Tuning a nanobody against a TfoX C-terminal domain protein

The target is a TfoX C-terminal domain-containing protein from Actinomycetota, or possibly one domain of it.

Target sequence: MTAPDCAFGLTKLPNIGKQTAALLEAAGIATPAELRRVGSVDAAVRMAAVRPDDPPCRSMLSGLEGAIRGVRWHVIPQHQREALWREYQLRLAAQARQAGESPG

Starting nanobody: QVQLVESGGGLVQAGGSLRLSCAASRSTFNIAIMGWYRQAPGKQRELVADIFDDSLAEYADSVKGRFTIARDNAKNTAYLQMNSLKPEDTAVYYCNAFLIGGGLRWLWGQGTQVTVSS

Modelled complex:
């Protein structure tokens, strides 16, 4: 078992457990400051690239945004969580078109 | 493997209506976006309408007010109601869908011909 070399910083954030922290680190995001700089949608897109078979779900994306804001995710208004989810879906869809999964 | 099954095309007179359907085969993955593109002879393929899994829809300007897209997430099926059809709507209509989970990929239907006679 490898030692968690930066997990304490990320796991101190609300909504962020050991599994999410490990996925963030695998995506090149090791600290709370880095997560805040990258933003929830961009972080989720990078995490999806690391784990395309099981990419971040709605709850994980809302959790990332909550972590950035310093709140539990459900405190974020539903319309804001839905807007983040749509942006994330659009980003994944655009990347998949660029990666050669073109319409046609 | 997920497949898109299209139906509802055909020949109709100007002013008429058609309803296209696109059903995704049995899938446990999230079908984030469903929609239609169309391609008329000699023209580039263009977006007609798409709809997100929360039912937010987008339309090309040329079809706003005449076409309505809807989806039934329980059936993984999208519908395109095309009213007030014009000869310039004549094209092959391709259903597409974006899947999240088990990979991140776009799927395309085989296309269905819509012909609007004047």
């Amino acid at each position: 078992m490898t030692a968690p070399d930066c997990a304490f910083g990320l796991t101190k954030l609300p909504n962020i457990g050991k599994q999410t922290a490990a996925l963030l680190e695998a995506a090149g995001i090791a600290t709370p400051a880095e997560l805040r700089r990258v933003g929830s949608v961009d972080a989720a897109v990078r995490m999806a690239a690391v784990r395309p078979d099981d990419p971040p779900c709605r709850s994980m994306l809302s959790g990332l945004e909550g972590a950035i804001r310093g709140v539990r995710w459900h405190v974020i208004p539903q319309h804001q969580r839905e807007a983040l989810w749509r942006e994330y879906q659009l980003r994944l869809a655009a990347q998949a078109r660029q990666a050669g999964e073109s319409p046609g | 493997q997920v497949q898109l099954v299209e139906s509802g095309g055909g020949l109709v007179q100007a002013g008429g209506s058609l309803r296209l359907s696109c059903a995704a085969s049995r899938s446990t993955f999230n079908i984030a976006i469903m929609g239609w593109y169309r391609q008329a002879p000699g023209k580039q393929r263009e977006l007609v309408a798409d709809i997100f899994d929360d039912s937010l829809a987008e339309y090309a300007d040329s079809v706003k007010g005449r076409f309505t897209i809807a989806r039934d997430n329980a059936k993984n099926t999208a519908y395109l109601q095309m009213n007030s059809l014009k000869p310039e709507d004549t094209a092959v209509y391709y259903c597409n869908a974006f899947l999240i989970g088990g990979g991140l990929r776009w799927l395309w239907g085989q296309g269905t011909q819509v012909t609007v006679s004047s």

The target's site combines a helical stretch from E82 to R97 with A48, R58 and the loop residues P52, D53, P55 and C57. Numbering runs sequentially along each chain and follows no antibody scheme. All structures and binding effects here come from computation rather than experiment.

Each step alters the current lead, the best design so far, and its substitutions are dropped unless they improve on it. Substituted residues are always the binder's, and the partners they touch are the target's.

Q: Binder A32 in CDR1 rests on Q89, while in CDR3, N96 grazes R97 and L104 lies against L92. What does A32→L/N96→Y/L104→N do?

A: Predicted affinity is far lower, and no reliable complex emerges. The two larger side chains may crowd their surroundings, and polar asparagine probably suits target L92 poorly.

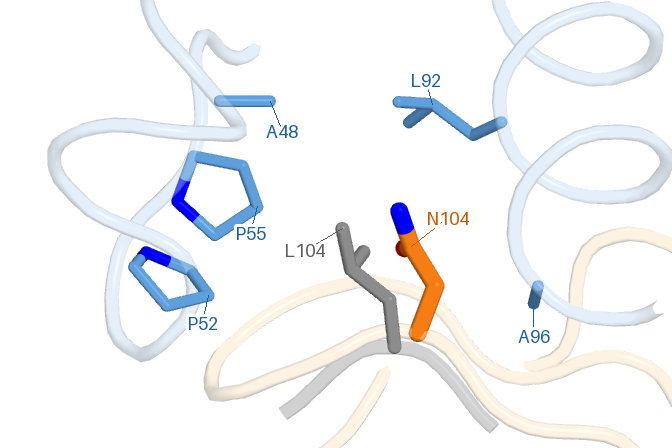
L104→N is overlaid on the earlier pose, with the old side chain gray, the new one orange, and target residues including P52, P55 and L92 blue. The close-ups each come from a single predicted structure, whose polar contacts are dashed; some don't hold up in repeat predictions, and the text doesn't count them.

Q: With A32 again on Q89, L104 on L92 and CDR2's S55 lacking a steady partner, how does A32→G/S55→E/L104→I fare?

A: It is more likely to bind, by the model, and becomes the current lead. I104 bridges L92 and the loop prolines P52 and P55, a fitting surface for a hydrophobic side chain. G32 only brushes Q89, perhaps making room for binder I33, which gains packing and a backbone hydrogen bond there. E55 remains unengaged.

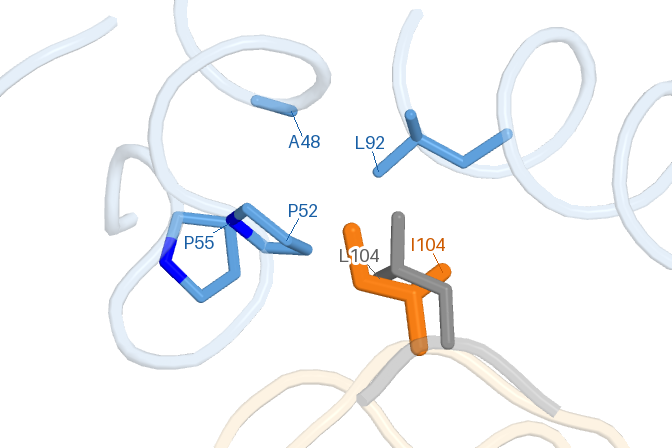
L104→I is shown with target A48, P52, P55 and L92.

Q: What about G32→R/I104→L, changing the glycine beside Q89 and the isoleucine on P52, P55 and L92?

A: Predicted affinity falls sharply, with no dependable pose. The starting design accommodates L104, so bulky arginine is the likelier cause.

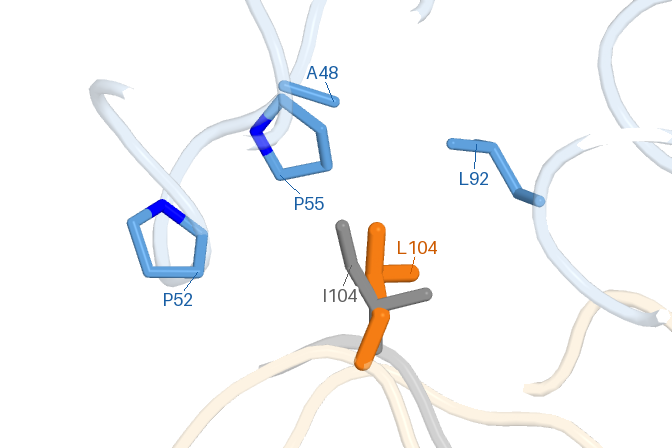
I104→L appears beside target A48, P52, P55 and L92.

Q: In CDR3, G103 shares a backbone hydrogen bond with P52, and W106 covers A93, A96 and R97 while bonding to A93's backbone. What follows from G103→F/W106→M?

A: Binding is much less likely, by the model. M106 keeps the packing partners and reaches E101, but both hydrogen bonds go, as does one from binder G102 to target D53. Glycine's flexibility may help the two loops meet.

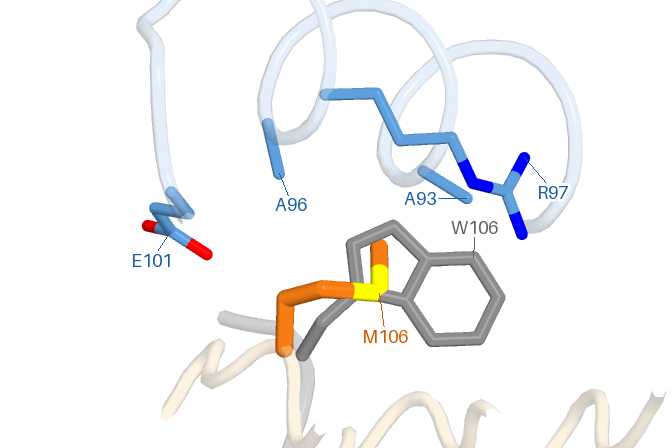
W106→M is shown with target A93, A96, R97 and E101.

Q: Binder F52 in CDR2 lies on R86 and L90, F98 in CDR3 lies on L92 and A93, and R105 has no steady partner. How does F52→M/F98→R/R105→K compare?

A: Predicted affinity is far lower, and the binder cannot be placed with confidence. Losing two aromatic rings and setting a charge against a hydrophobic patch could both contribute.

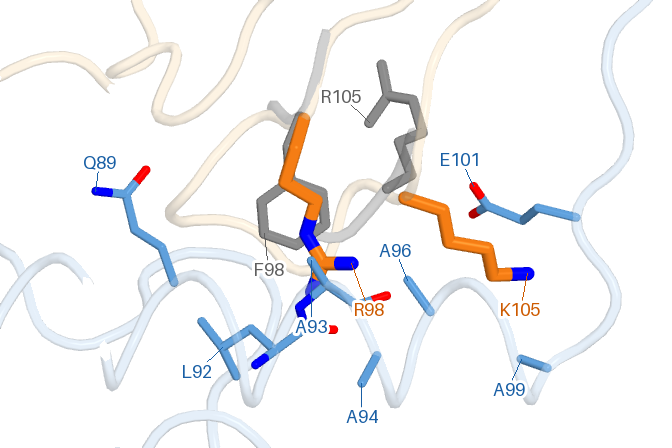
F98→R/R105→K is overlaid on the earlier pose near target Q89, L92, A93 and A96.

Q: Binder D53 forms a salt bridge with R58 and hydrogen bonds with W85 and Q89. N96 grazes R97, and F98 touches L92 and A93. What does D53→E/N96→G/F98→L bring?

A: Predicted affinity is higher, making this the current lead. E53 preserves the polar links, L98 adds Q89, and binder F52 also reaches Q89. G96 has no steady contact but may free space for framework W108, which now meets R97. The step does not separate these effects.

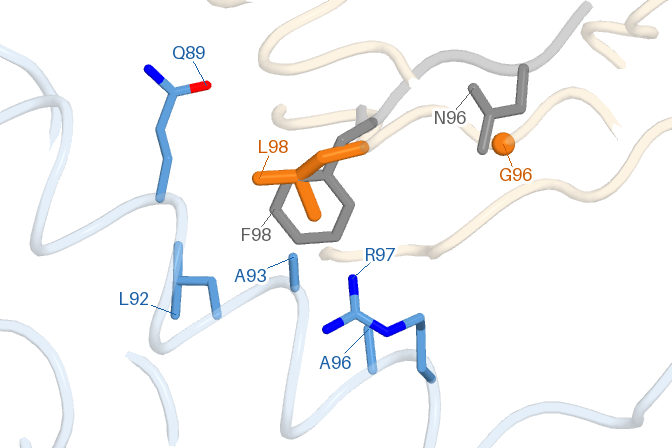
F98→L/N96→G is shown with target Q89, L92, A93 and R97.

Q: Binder E53 holds R58, W85 and Q89, while G101 in CDR3 has no lasting contact. What happens with E53→D/G101→Y?

A: The design is more likely to bind, by the model, and takes over as the current lead. Aspartate keeps the same partners, and Y101 settles against C57. Binder I104 gains a backbone hydrogen bond to P52, and I100 reaches L92. The new ring plausibly steadies CDR3, though the shorter acid may help too.

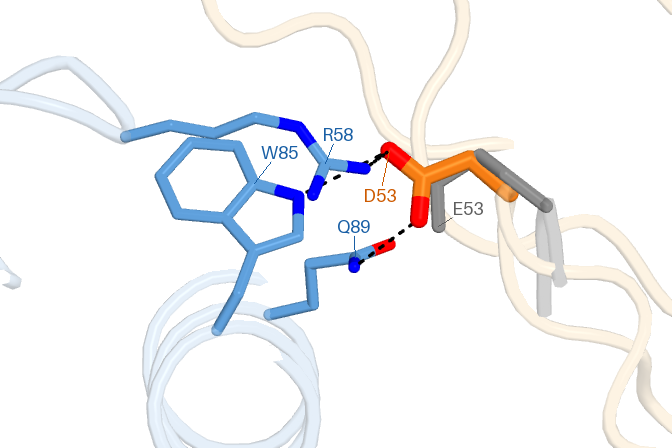
E53→D appears with target R58, W85 and Q89.

Q: Binder D53 pairs with R58, D54 pairs with R86 near the like-charged target E82, and I100 touches W85 and L92. What comes of D53→S/D54→W/I100→V?

A: Predicted affinity drops steeply, and no trustworthy pose remains. Removing both acids that face the target's arginines is a likely reason.

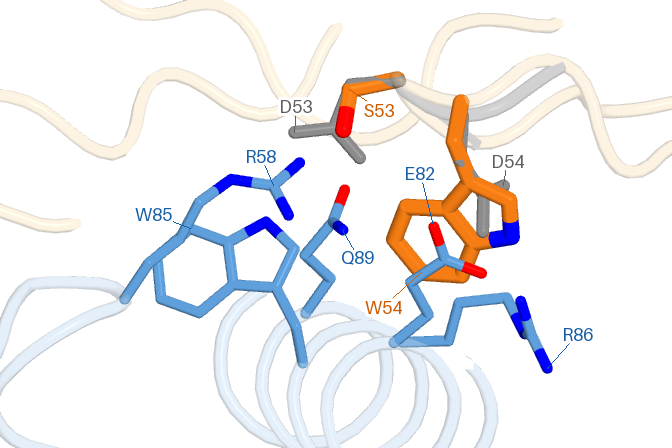
D54→W/D53→S is overlaid on the earlier pose near target R58, E82, W85 and R86.

Q: F52 spans R86, Q89 and L90, D54 pairs with R86, and G103 now only skims target P52 and D53. How does F52→T/D54→N/G103→W do?

A: By the model, it is far less likely to bind. T52 retains only R86, N54 rests on E82, and W103 meets P52. Binder D50 picks up a salt bridge to R86, apparently too little to offset the lost packing and I104's lost backbone bond.

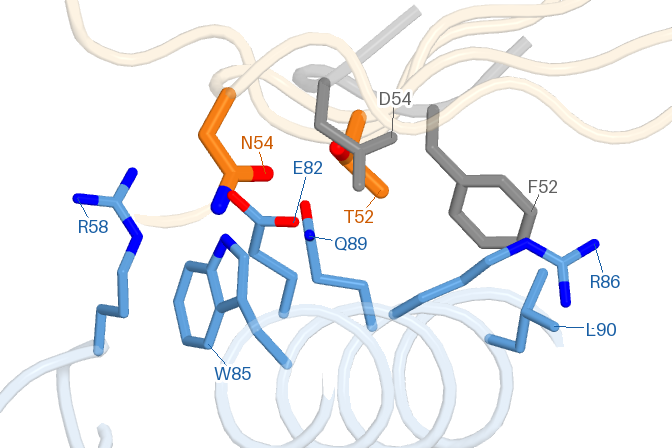
F52→T/D54→N is shown with target E82, R86, Q89 and L90.

Q: What if F52 and D54, both on R86, change along with E58, which grazes L90, in F52→M/D54→N/E58→D?

A: Predicted affinity is much lower. M52 touches W85 and R86, N54 bonds to E82, and binder D58 and D50 both pair with R86. However, framework Y37 loses its hydrogen bond to R97, and binder D53 its bond to Q89. Extra salt bridges seem not to replace contacts spread along the helix.

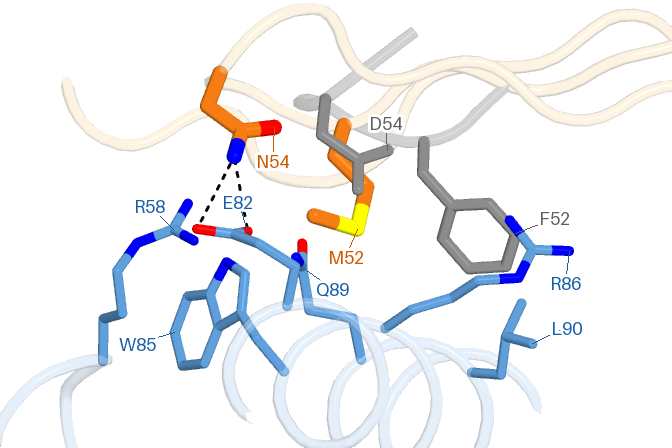
F52→M/D54→N appears beside target E82, W85, R86 and L90.

Q: F52 covers R86, Q89 and L90, L98 covers Q89, L92 and A93, and I104 meets P52, P55 and L92. What does F52→L/L98→F/I104→L yield?

A: Binding becomes far less likely, by the model. F98 adds A96 and L104 adds A48, but L52 and F98 both leave Q89, and the backbone bonds from binder positions 33 and 104 vanish. All three substitutions stay hydrophobic, so shape appears to matter.

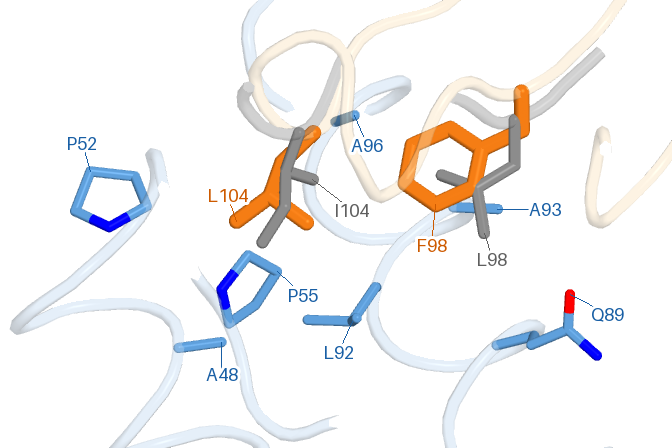
I104→L/L98→F is shown with target A48, P52, Q89, L92 and A96.

Q: Binder I33 bonds to Q89 through its backbone, D53 holds R58, W85 and Q89, and G103 skims the target loop. What about I33→Y/D53→T/G103→N?

A: Predicted affinity is far lower. Y33 adds L90 and A93, and N103 bonds to the backbone of target D53, but T53 has no steady partner. Losing the acid's network probably outweighs those gains.

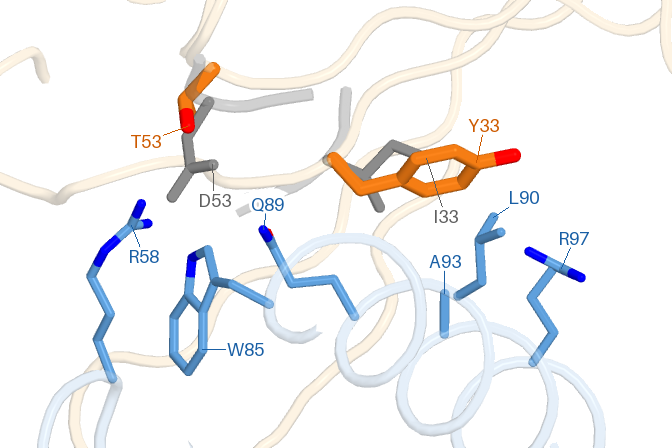
I33→Y/D53→T appears with target R58, W85, Q89, L90 and A93.

Q: Y101 rests on C57, I104 engages P52, P55 and L92, and R105 brushes A96. How does Y101→V/I104→M/R105→K turn out?

A: It is less likely to bind, by the model. V101 merely grazes target D53, M104 trades the prolines for A48, and K105 behaves like the arginine. This suggests a looser hold on the target loop.

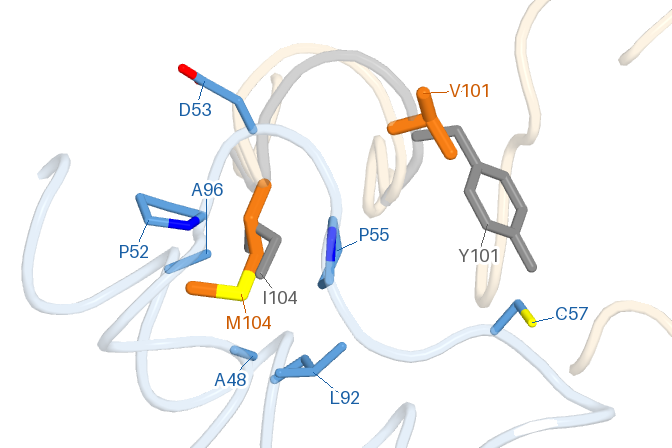
I104→M/Y101→V is shown with target A48, P52, P55, C57 and L92.

Q: G32 lightly touches Q89, while D54 and L56 both meet R86. What is the effect of G32→S/D54→E/L56→K?

A: Predicted affinity is lower. S32 gains a hydrogen bond to Q89, E54 keeps the salt bridge and K56 stays on R86, so the contacts do not explain the decline. Repulsion between lysine and arginine is one possibility.

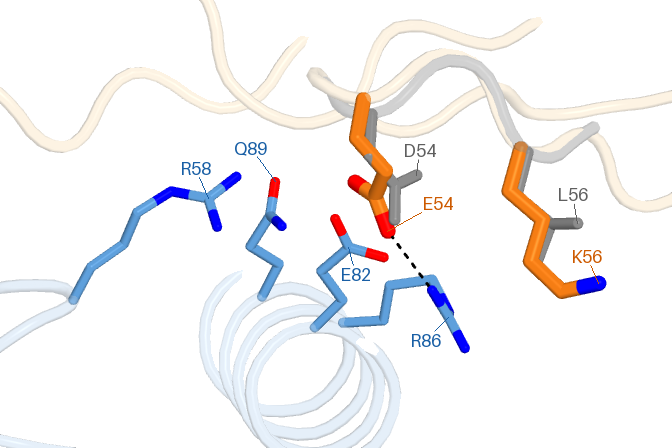
D54→E/L56→K appears beside target R58, E82, R86 and Q89.

Q: D54 pairs with R86, G102 skims target D53, and W106 covers A93, A96 and R97. Where does D54→Q/G102→N/W106→F leave the design?

A: It is much less likely to bind, by the model. F106 and N102 keep their predecessors' partners, but Q54 disengages, and binder D53 loses its bonds to W85 and Q89. The charge at 54 may help position CDR2.

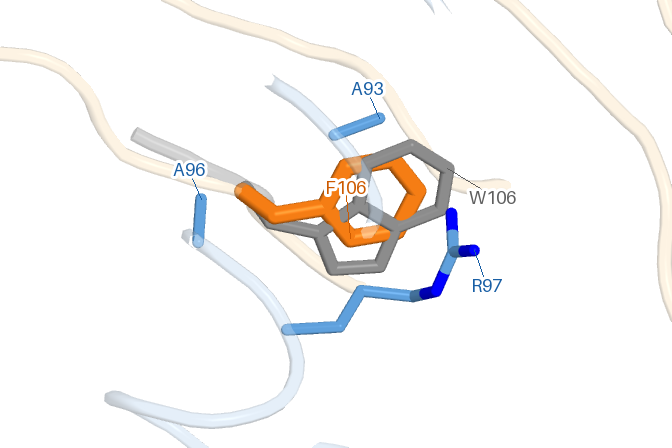
W106→F is shown with target A93, A96 and R97.

Q: F52 and L98 both touch Q89 and its helical neighbours, and G103 grazes the target loop. What does F52→I/L98→F/G103→T give?

A: Predicted affinity is far lower. I52 and F98 keep their other partners but leave Q89, and T103 has no steady contact. Binder I33 and D53 also lose their hydrogen bonds to Q89, which points to a disturbed fit around that glutamine.

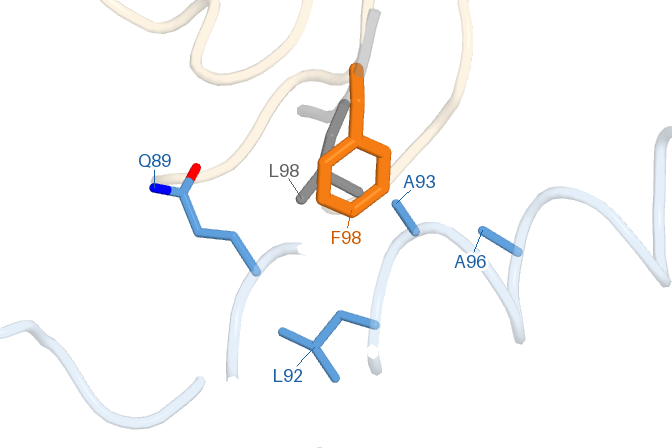
L98→F appears with target Q89, L92, A93 and A96.

The best design overall is the lead produced by E53→D/G101→Y. It differs from the start by A32→G/S55→E/N96→G/F98→L/G101→Y/L104→I, with far higher predicted affinity and a confidently modelled interface.

Final sequence: QVQLVESGGGLVQAGGSLRLSCAASRSTFNIGIMGWYRQAPGKQRELVADIFDDELAEYADSVKGRFTIARDNAKNTAYLQMNSLKPEDTAVYYCGALLIYGGIRWLWGQGTQVTVSS

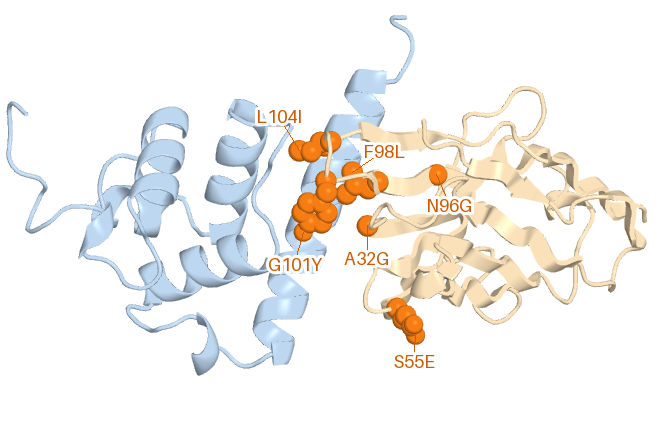
The final complex shows the target in pale blue and the binder in pale orange, with side chains that differ from the start as orange spheres.

The predictions favor a binder that surrounds target Q89 while holding both the helix and the loop. In CDR2, that means an acid at 53 for target R58, W85 and Q89, aspartate at 54 and leucine at 56 for R86, and phenylalanine at 52 across R86, Q89 and L90. In CDR3, they favor L98, I100 and W106 along the helix, with Y101 and I104 reaching the loop. Framework Y37 and W108 meet target R97, and a small residue at 32 appears to let binder I33's backbone reach Q89.

Because the substitutions come in groups, individual preferences are inferences. The predictions nonetheless argue against bulk at binder position 32, neutral residues at 53 or 54, positive charge at 56 or 98, and replacing F52 or G103, even when new contacts appear elsewhere.